The target is an AraC family ligand binding domain-containing protein, with the sequence: MEHRALGWEQIGDCGSMRVVGLRLTAGQRVPEHRNAVPVAMIVTEGLLHYGEGSHEGLASPGELVLINPGERHTYWAEEETAAYLIFAGLPGVRSRPWTLRRR

The starting design is an 80-residue minibinder: MSEAEKLQEKLEKYIRENAKELGIKKPVNVYIMFALADGDRLEIVWLVEDEDGNQFRVTFIYDKKTKKLTMTKKLIRRGR

Computed backbone of the complex, before any changes:
Amino acid sequence: MEHRALGWEQIGDCGSMRVVGLRLTAGQRVPEHRNAVPVAMIVTEGLLHYGEGSHEGLASPGELVLINPGERHTYWAEEETAAYLIFAGLPGVRSRPWTLRRR
Amino acid sequence: MSEAEKLQEKLEKYIRENAKELGIKKPVNVYIMFALADGDRLEIVWLVEDEDGNQFRVTFIYDKKTKKLTMTKKLIRRGR
């Protein structure tokens, strides 16, 4: 069993995309930070509070939050909340699709 | 700027400057995935890619009370 810390688990990784399942209990927070890649959040349970710069918002189950690369953001919960975080792309790296090498 | 964001900047610099000691060849990408705070414990999760396409998860655990920082590294995707 992989180590699970603070209610998160990596669900999948196809190279240039990673999906993390995140579960926050009341009072837990993802502190302010900046991602170098776009991040999508899809809320599945509860109510996700989020902040982007001076703007704050709420996301309910089924709603999507998109975070631009480099944008300061934070998330927190006041009740049990679950979401998928989808990290897309990598900075400065061009994905090399698998290709049939010519001979 | 928050204390967490300041720590993020310091940790990125640390990874880039100490990659060889961490067993990471020449990093071409270093970025934070997220951090998660739970009481006095802060878990900061990074993705690091070297020039060969190997991808590592580098996780820092910071205890705000003792001010101890520990680090683990795991290869999560082999390059070519």

Every structure and every verdict on binding here comes from a computed model of the interface, not from measurement.

What does L36->W do in the binder's first strand? Predicted affinity falls sharply. Leucine rests against target L6, whereas the tryptophan variant cannot be placed reliably on the target. The bulky ring may not fit here.

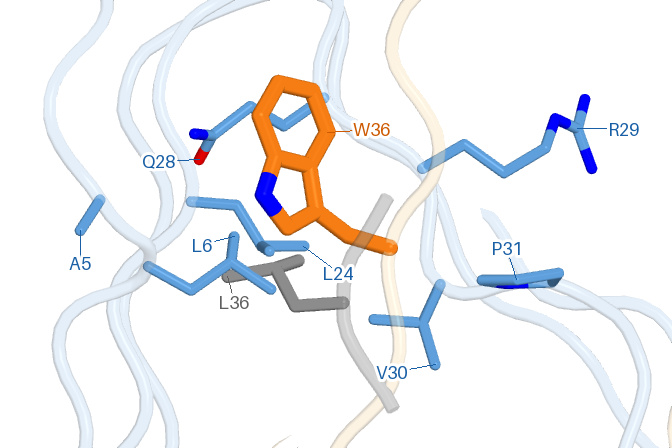
L36->W beside target L6, L24 and R29, with the old side chain gray, the new one orange and target residues blue. The close-ups each come from a single predicted structure, whose polar contacts are dashed; a bond that most other predictions lack is treated as absent in the text.

How does A35->P, one position earlier, fare? It gives a predicted gain and becomes the best design so far. Alanine only grazes target R29, V30 and P31, while proline settles against V30, P31 and H33. Binder F34 also gains contact with target L85, and binder L47 with target L90. The ring probably fills a small hollow and steadies the backbone.

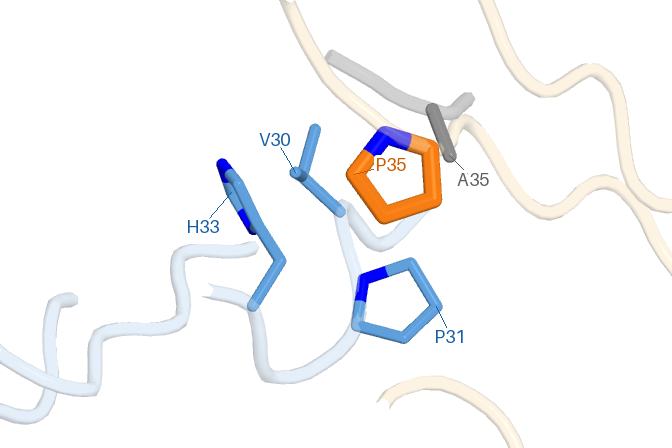
A35->P with target V30, P31 and H33.

With P35 in place, what follows from R16->H in the binder's first helix? Predicted binding is weaker. Neither side chain holds a steady contact with the target, although binder F34 loses touch with target F87. Any effect appears to be indirect.

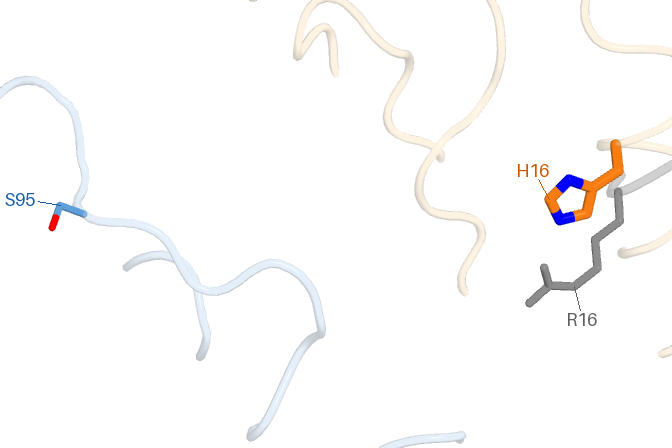
R16->H with target S95.

What happens when the binder takes E5->K, E12->L and R57->K together? The result is a large predicted loss, with no dependable model of the complex. Binder E5 had formed salt bridges with target R34 and R72, binder R57 had leaned on target W8, and binder E12 had no lasting contact. A lysine facing those arginines could be repelled, but the three effects cannot be separated.

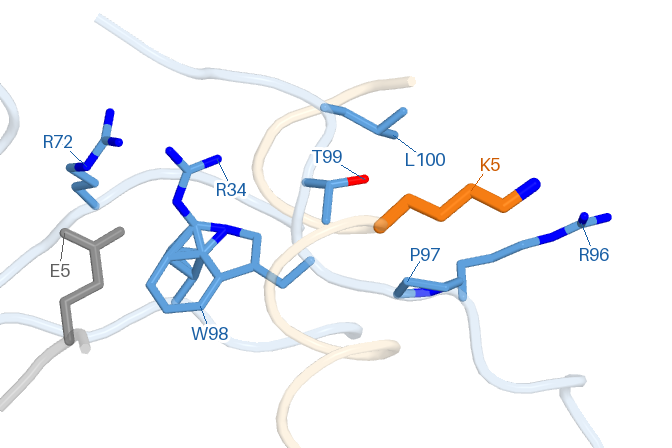
E5->K near target R34 and R72, with the variant laid onto the earlier design's pose.

How does the binder respond to R16->D? Predicted affinity drops steeply, and the binder's placement becomes uncertain. R16 has no steady target partner, so contacts do not explain this. Both aspartate and histidine favor helices less than arginine, which may matter to the binder's own fold.

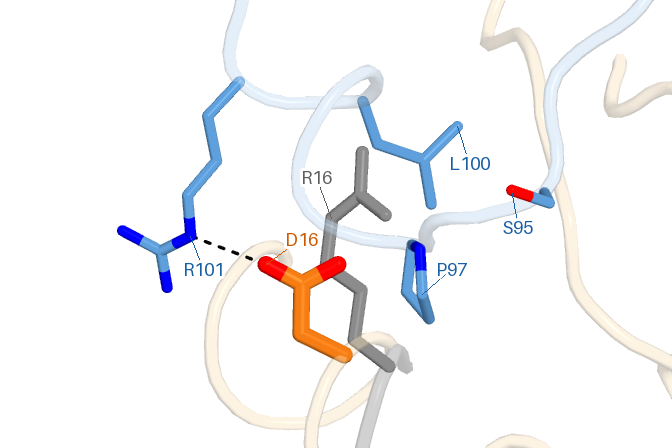
R16->D with target S95, P97, L100 and R101.

What about P35->V in the binder? It is predicted to impair binding severely. Proline's fit against target V30, P31 and H33 gives way to an unresolved arrangement. Since alanine is tolerated here, valine's branched shape is a plausible cause.

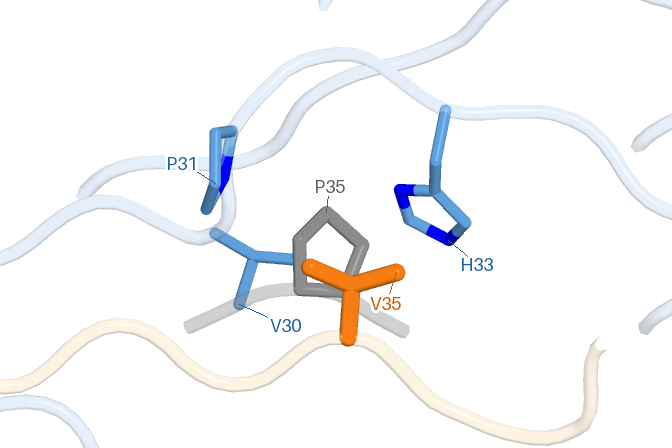
P35->V with target V30, P31 and H33.

What comes of N29->E in the binder's first strand? Predicted affinity falls. Asparagine only brushes target P91 and G92, and glutamate is just as loosely engaged with L90 and P91. Binder E43 even gains packing against target W8, so the contacts leave the decline unexplained.

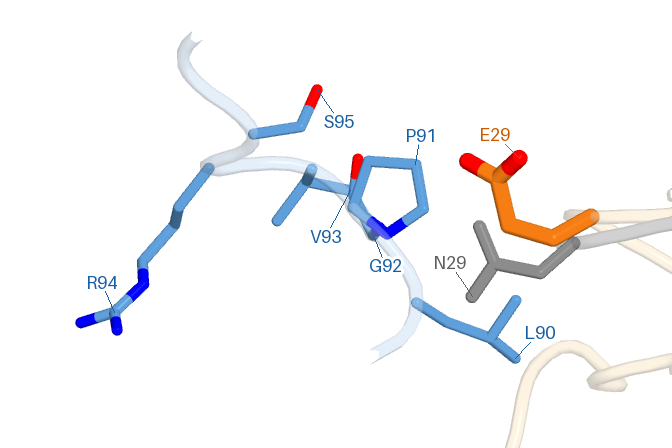
N29->E with target L90, P91 and G92.

How does the binder fare with L36->Y? Predicted binding is much weaker, and no trustworthy complex emerges. In the best design so far, leucine only skims target G7, W8, L24 and R29 through P31. Taken with the tryptophan variant, this suggests that light contact does not mean room for an aromatic ring.

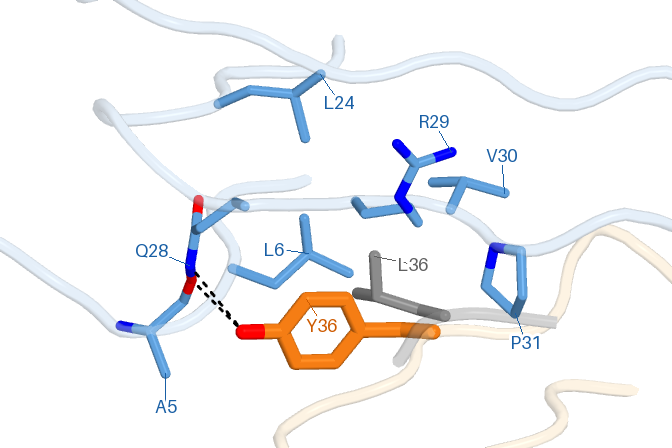
L36->Y with target L6, L24, R29 and P31.

What is the effect of F34->N on the same binder strand? It brings a heavy predicted loss. Phenylalanine nestles among target W8, V20, L85 and F87, while the asparagine variant finds no convincing position. A small polar amide is probably a poor match for this hydrophobic pocket.

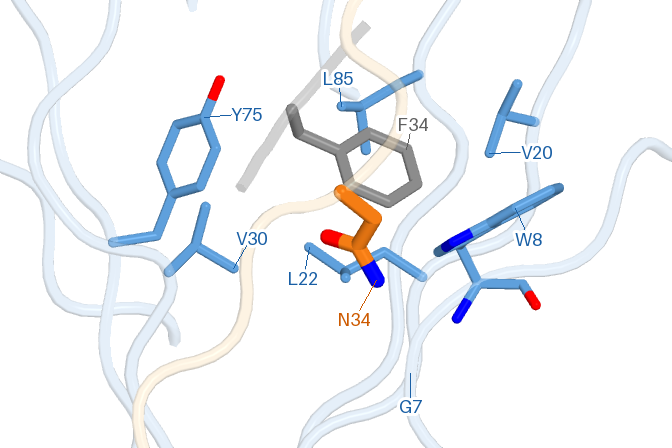
F34->N among target W8, V20, L22 and L85.

And if the binder's replacement is F34->V? Predicted affinity again falls sharply, leaving the docking uncertain. Valine is hydrophobic but presumably too short to span target W8, V20, L85 and F87. The pocket seems to need size as well as nonpolar character.

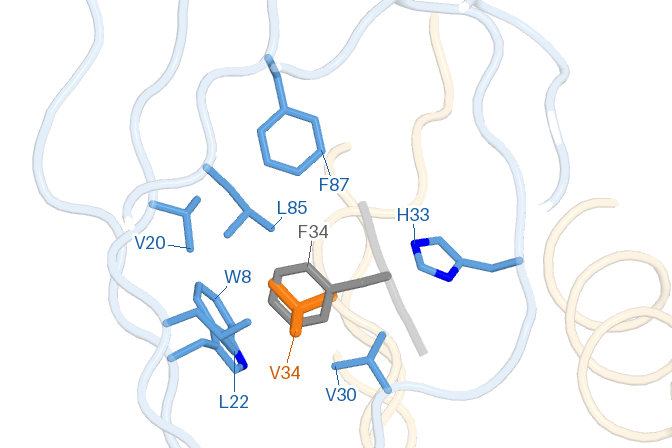
F34->V among target W8, V20, L85 and F87.

What do Y31->F, F34->P and L36->Y do together in the binder? They are predicted to impair binding greatly, and the complex is no longer well defined. Binder Y31 had lain against target A36, V37 and L90. L36->Y is damaging alone and F34->P removes the pocket-filling ring, so little can be inferred about Y31->F.

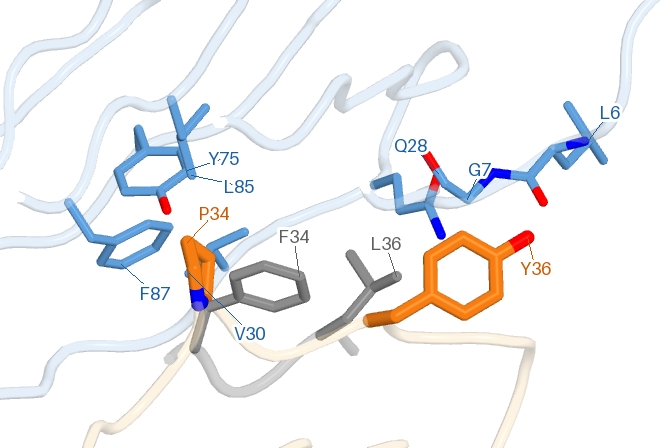
F34->P and L36->Y near target L6, V30, L85 and F87, with the variant laid onto the earlier design's pose.

What does R77->N do in the binder's fourth strand? Predicted binding is far weaker. A salt bridge to target D13 becomes a hydrogen bond, while binder I32 loses contact with target H33 and binder F34 with target F87. The charge pair may help hold the wider interface in register.

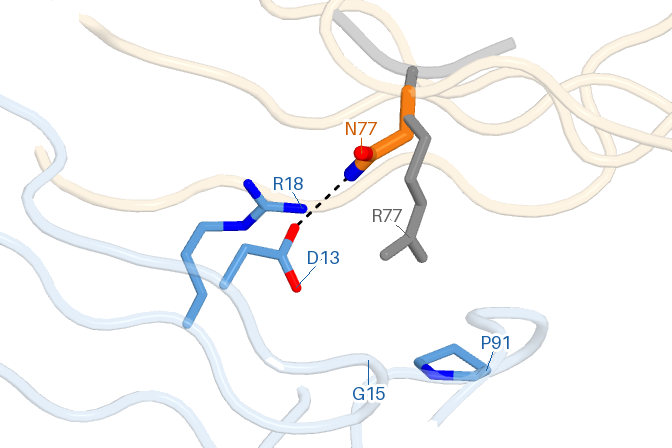
R77->N with target D13 and R18.

How does R57->Y in the binder's third strand compare? Predicted affinity rises, making this the best design so far. Arginine lies against target W8 alone, whereas tyrosine meets W8, Q10 and R18 and hydrogen bonds to Q10. Elsewhere, binder D38 gains a hydrogen bond to target Q28, and binder I32 parts from target H33. A neutral ring with a hydroxyl likely suits this partly aromatic, partly polar surface.

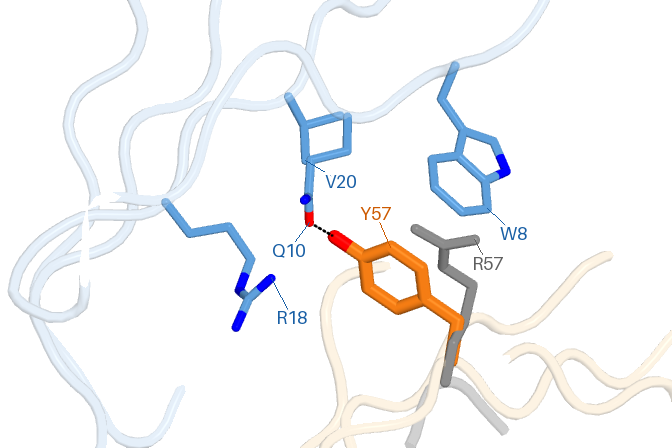
R57->Y with target W8, Q10 and R18.

With P35 and Y57 in the binder, what does Y31->Q bring? It is predicted to improve binding and is carried forward. Tyrosine touches target A36, L90 and P91, but glutamine keeps only A36. The contacts offer no clear reason, though a flexible side chain may sit more easily beside these loops.

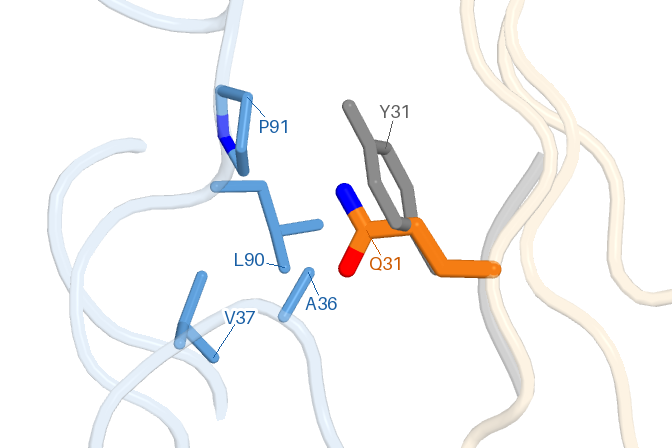
Y31->Q with target A36, L90 and P91.

What about A37->E in the binder? Predicted binding is about the same, so alanine stays. Both residues make a backbone hydrogen bond with target R29 and rest on target P31. Glutamate adds packing against R29, without a salt bridge in this variant.

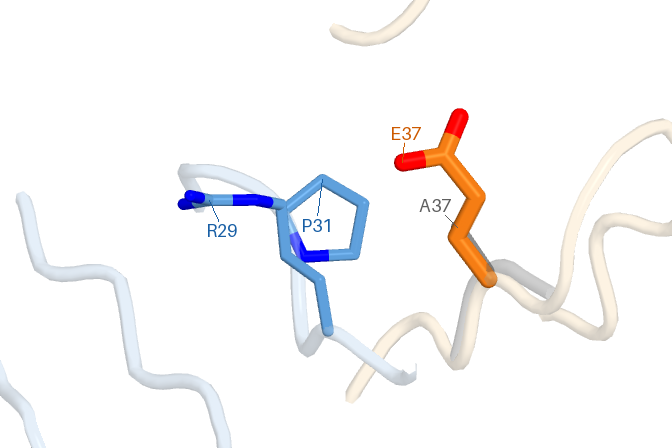
A37->E with target R29 and P31.

Where does N29->D leave the binder? Predicted affinity is essentially unchanged, and the replacement is not kept. Faint contact with target L90 and P91 is exchanged for contact with target R94. Since aspartate is tolerated, charge alone probably does not explain the earlier result with glutamate.

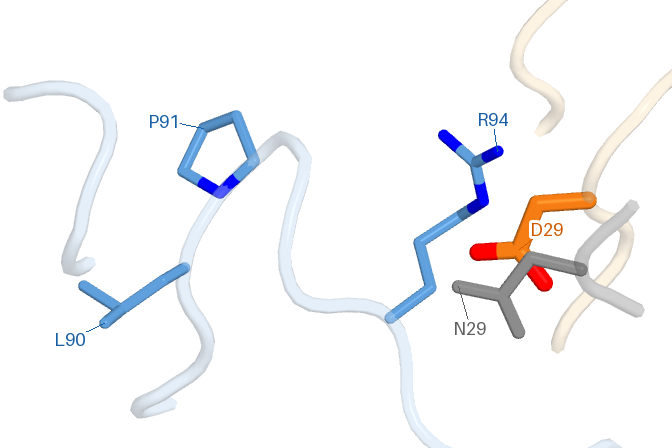
N29->D with target L90, P91 and R94.

What happens when A4->D, A37->E and Q55->E enter the binder together? They yield a predicted gain, and all three are kept. Binder D4 rests on target P31, which alanine hardly reached. Binder E37 now forms a salt bridge with target R29. At binder position 55, a hydrogen bond to target R18 becomes a salt bridge, despite the like charge of target D13 nearby. Charge pairing plausibly helps, but A37->E alone made little difference and no single replacement can take the credit.

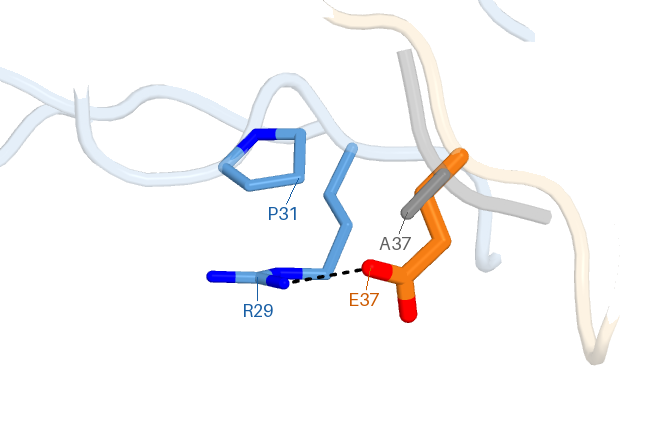
A37->E with target R29 and P31 in the combined variant.

On that background, what does Q8->K do in the binder's first helix? It causes a large predicted loss. Lysine retains the hydrogen bond to the backbone of target E32 but gives up contact with target H33. Binder D4 also separates from target P31, and binder Q31 from target A36. A positive charge may be unwelcome near target R34.

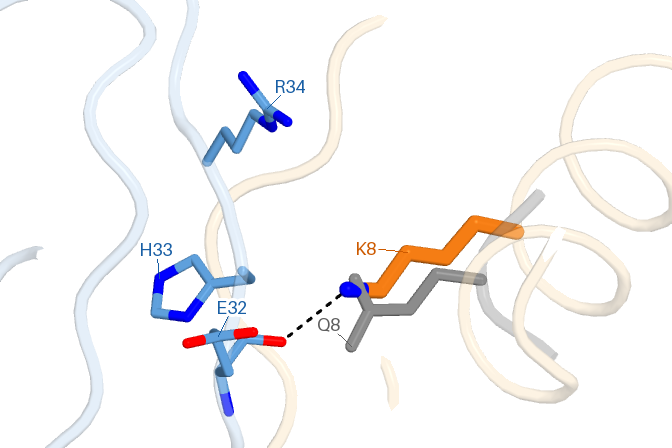
Q8->K with target E32, H33 and R34.

The best design overall, with far stronger predicted binding than the start, carries A4->D, Y31->Q, A35->P, A37->E, Q55->E and R57->Y: MSEDEKLQEKLEKYIRENAKELGIKKPVNVQIMFPLEDGDRLEIVWLVEDEDGNEFYVTFIYDKKTKKLTMTKKLIRRGR

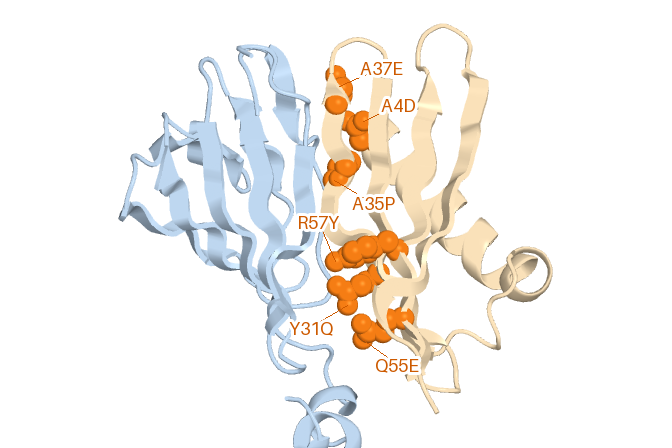
The final complex, with the target pale blue, the binder pale orange and side chains that differ from the start as orange spheres.

For this target, the predictions favor a binder strand that places a large hydrophobic ring, F34, among target W8, V20, L85 and F87, followed by a proline against target V30, P31 and H33. Backbone hydrogen bonds from that strand to target N35 and R29 flank the pair. Tyrosine is preferred at binder position 57, facing target W8 and Q10, and glutamine over tyrosine at binder position 31. Around this core, the best model pairs acidic binder residues with target arginines: E5 with R34 and R72, E37 with R29, and E55 with R18, though none is shown to help on its own.

The predictions also favor keeping binder Q8, R16 and R77, even though the latter two have no steady target contact in the final model. On the binder, they disfavor smaller side chains at 34, valine at 35, bulky aromatics at 36, glutamate at 29 and lysine on the helix face beside target R34.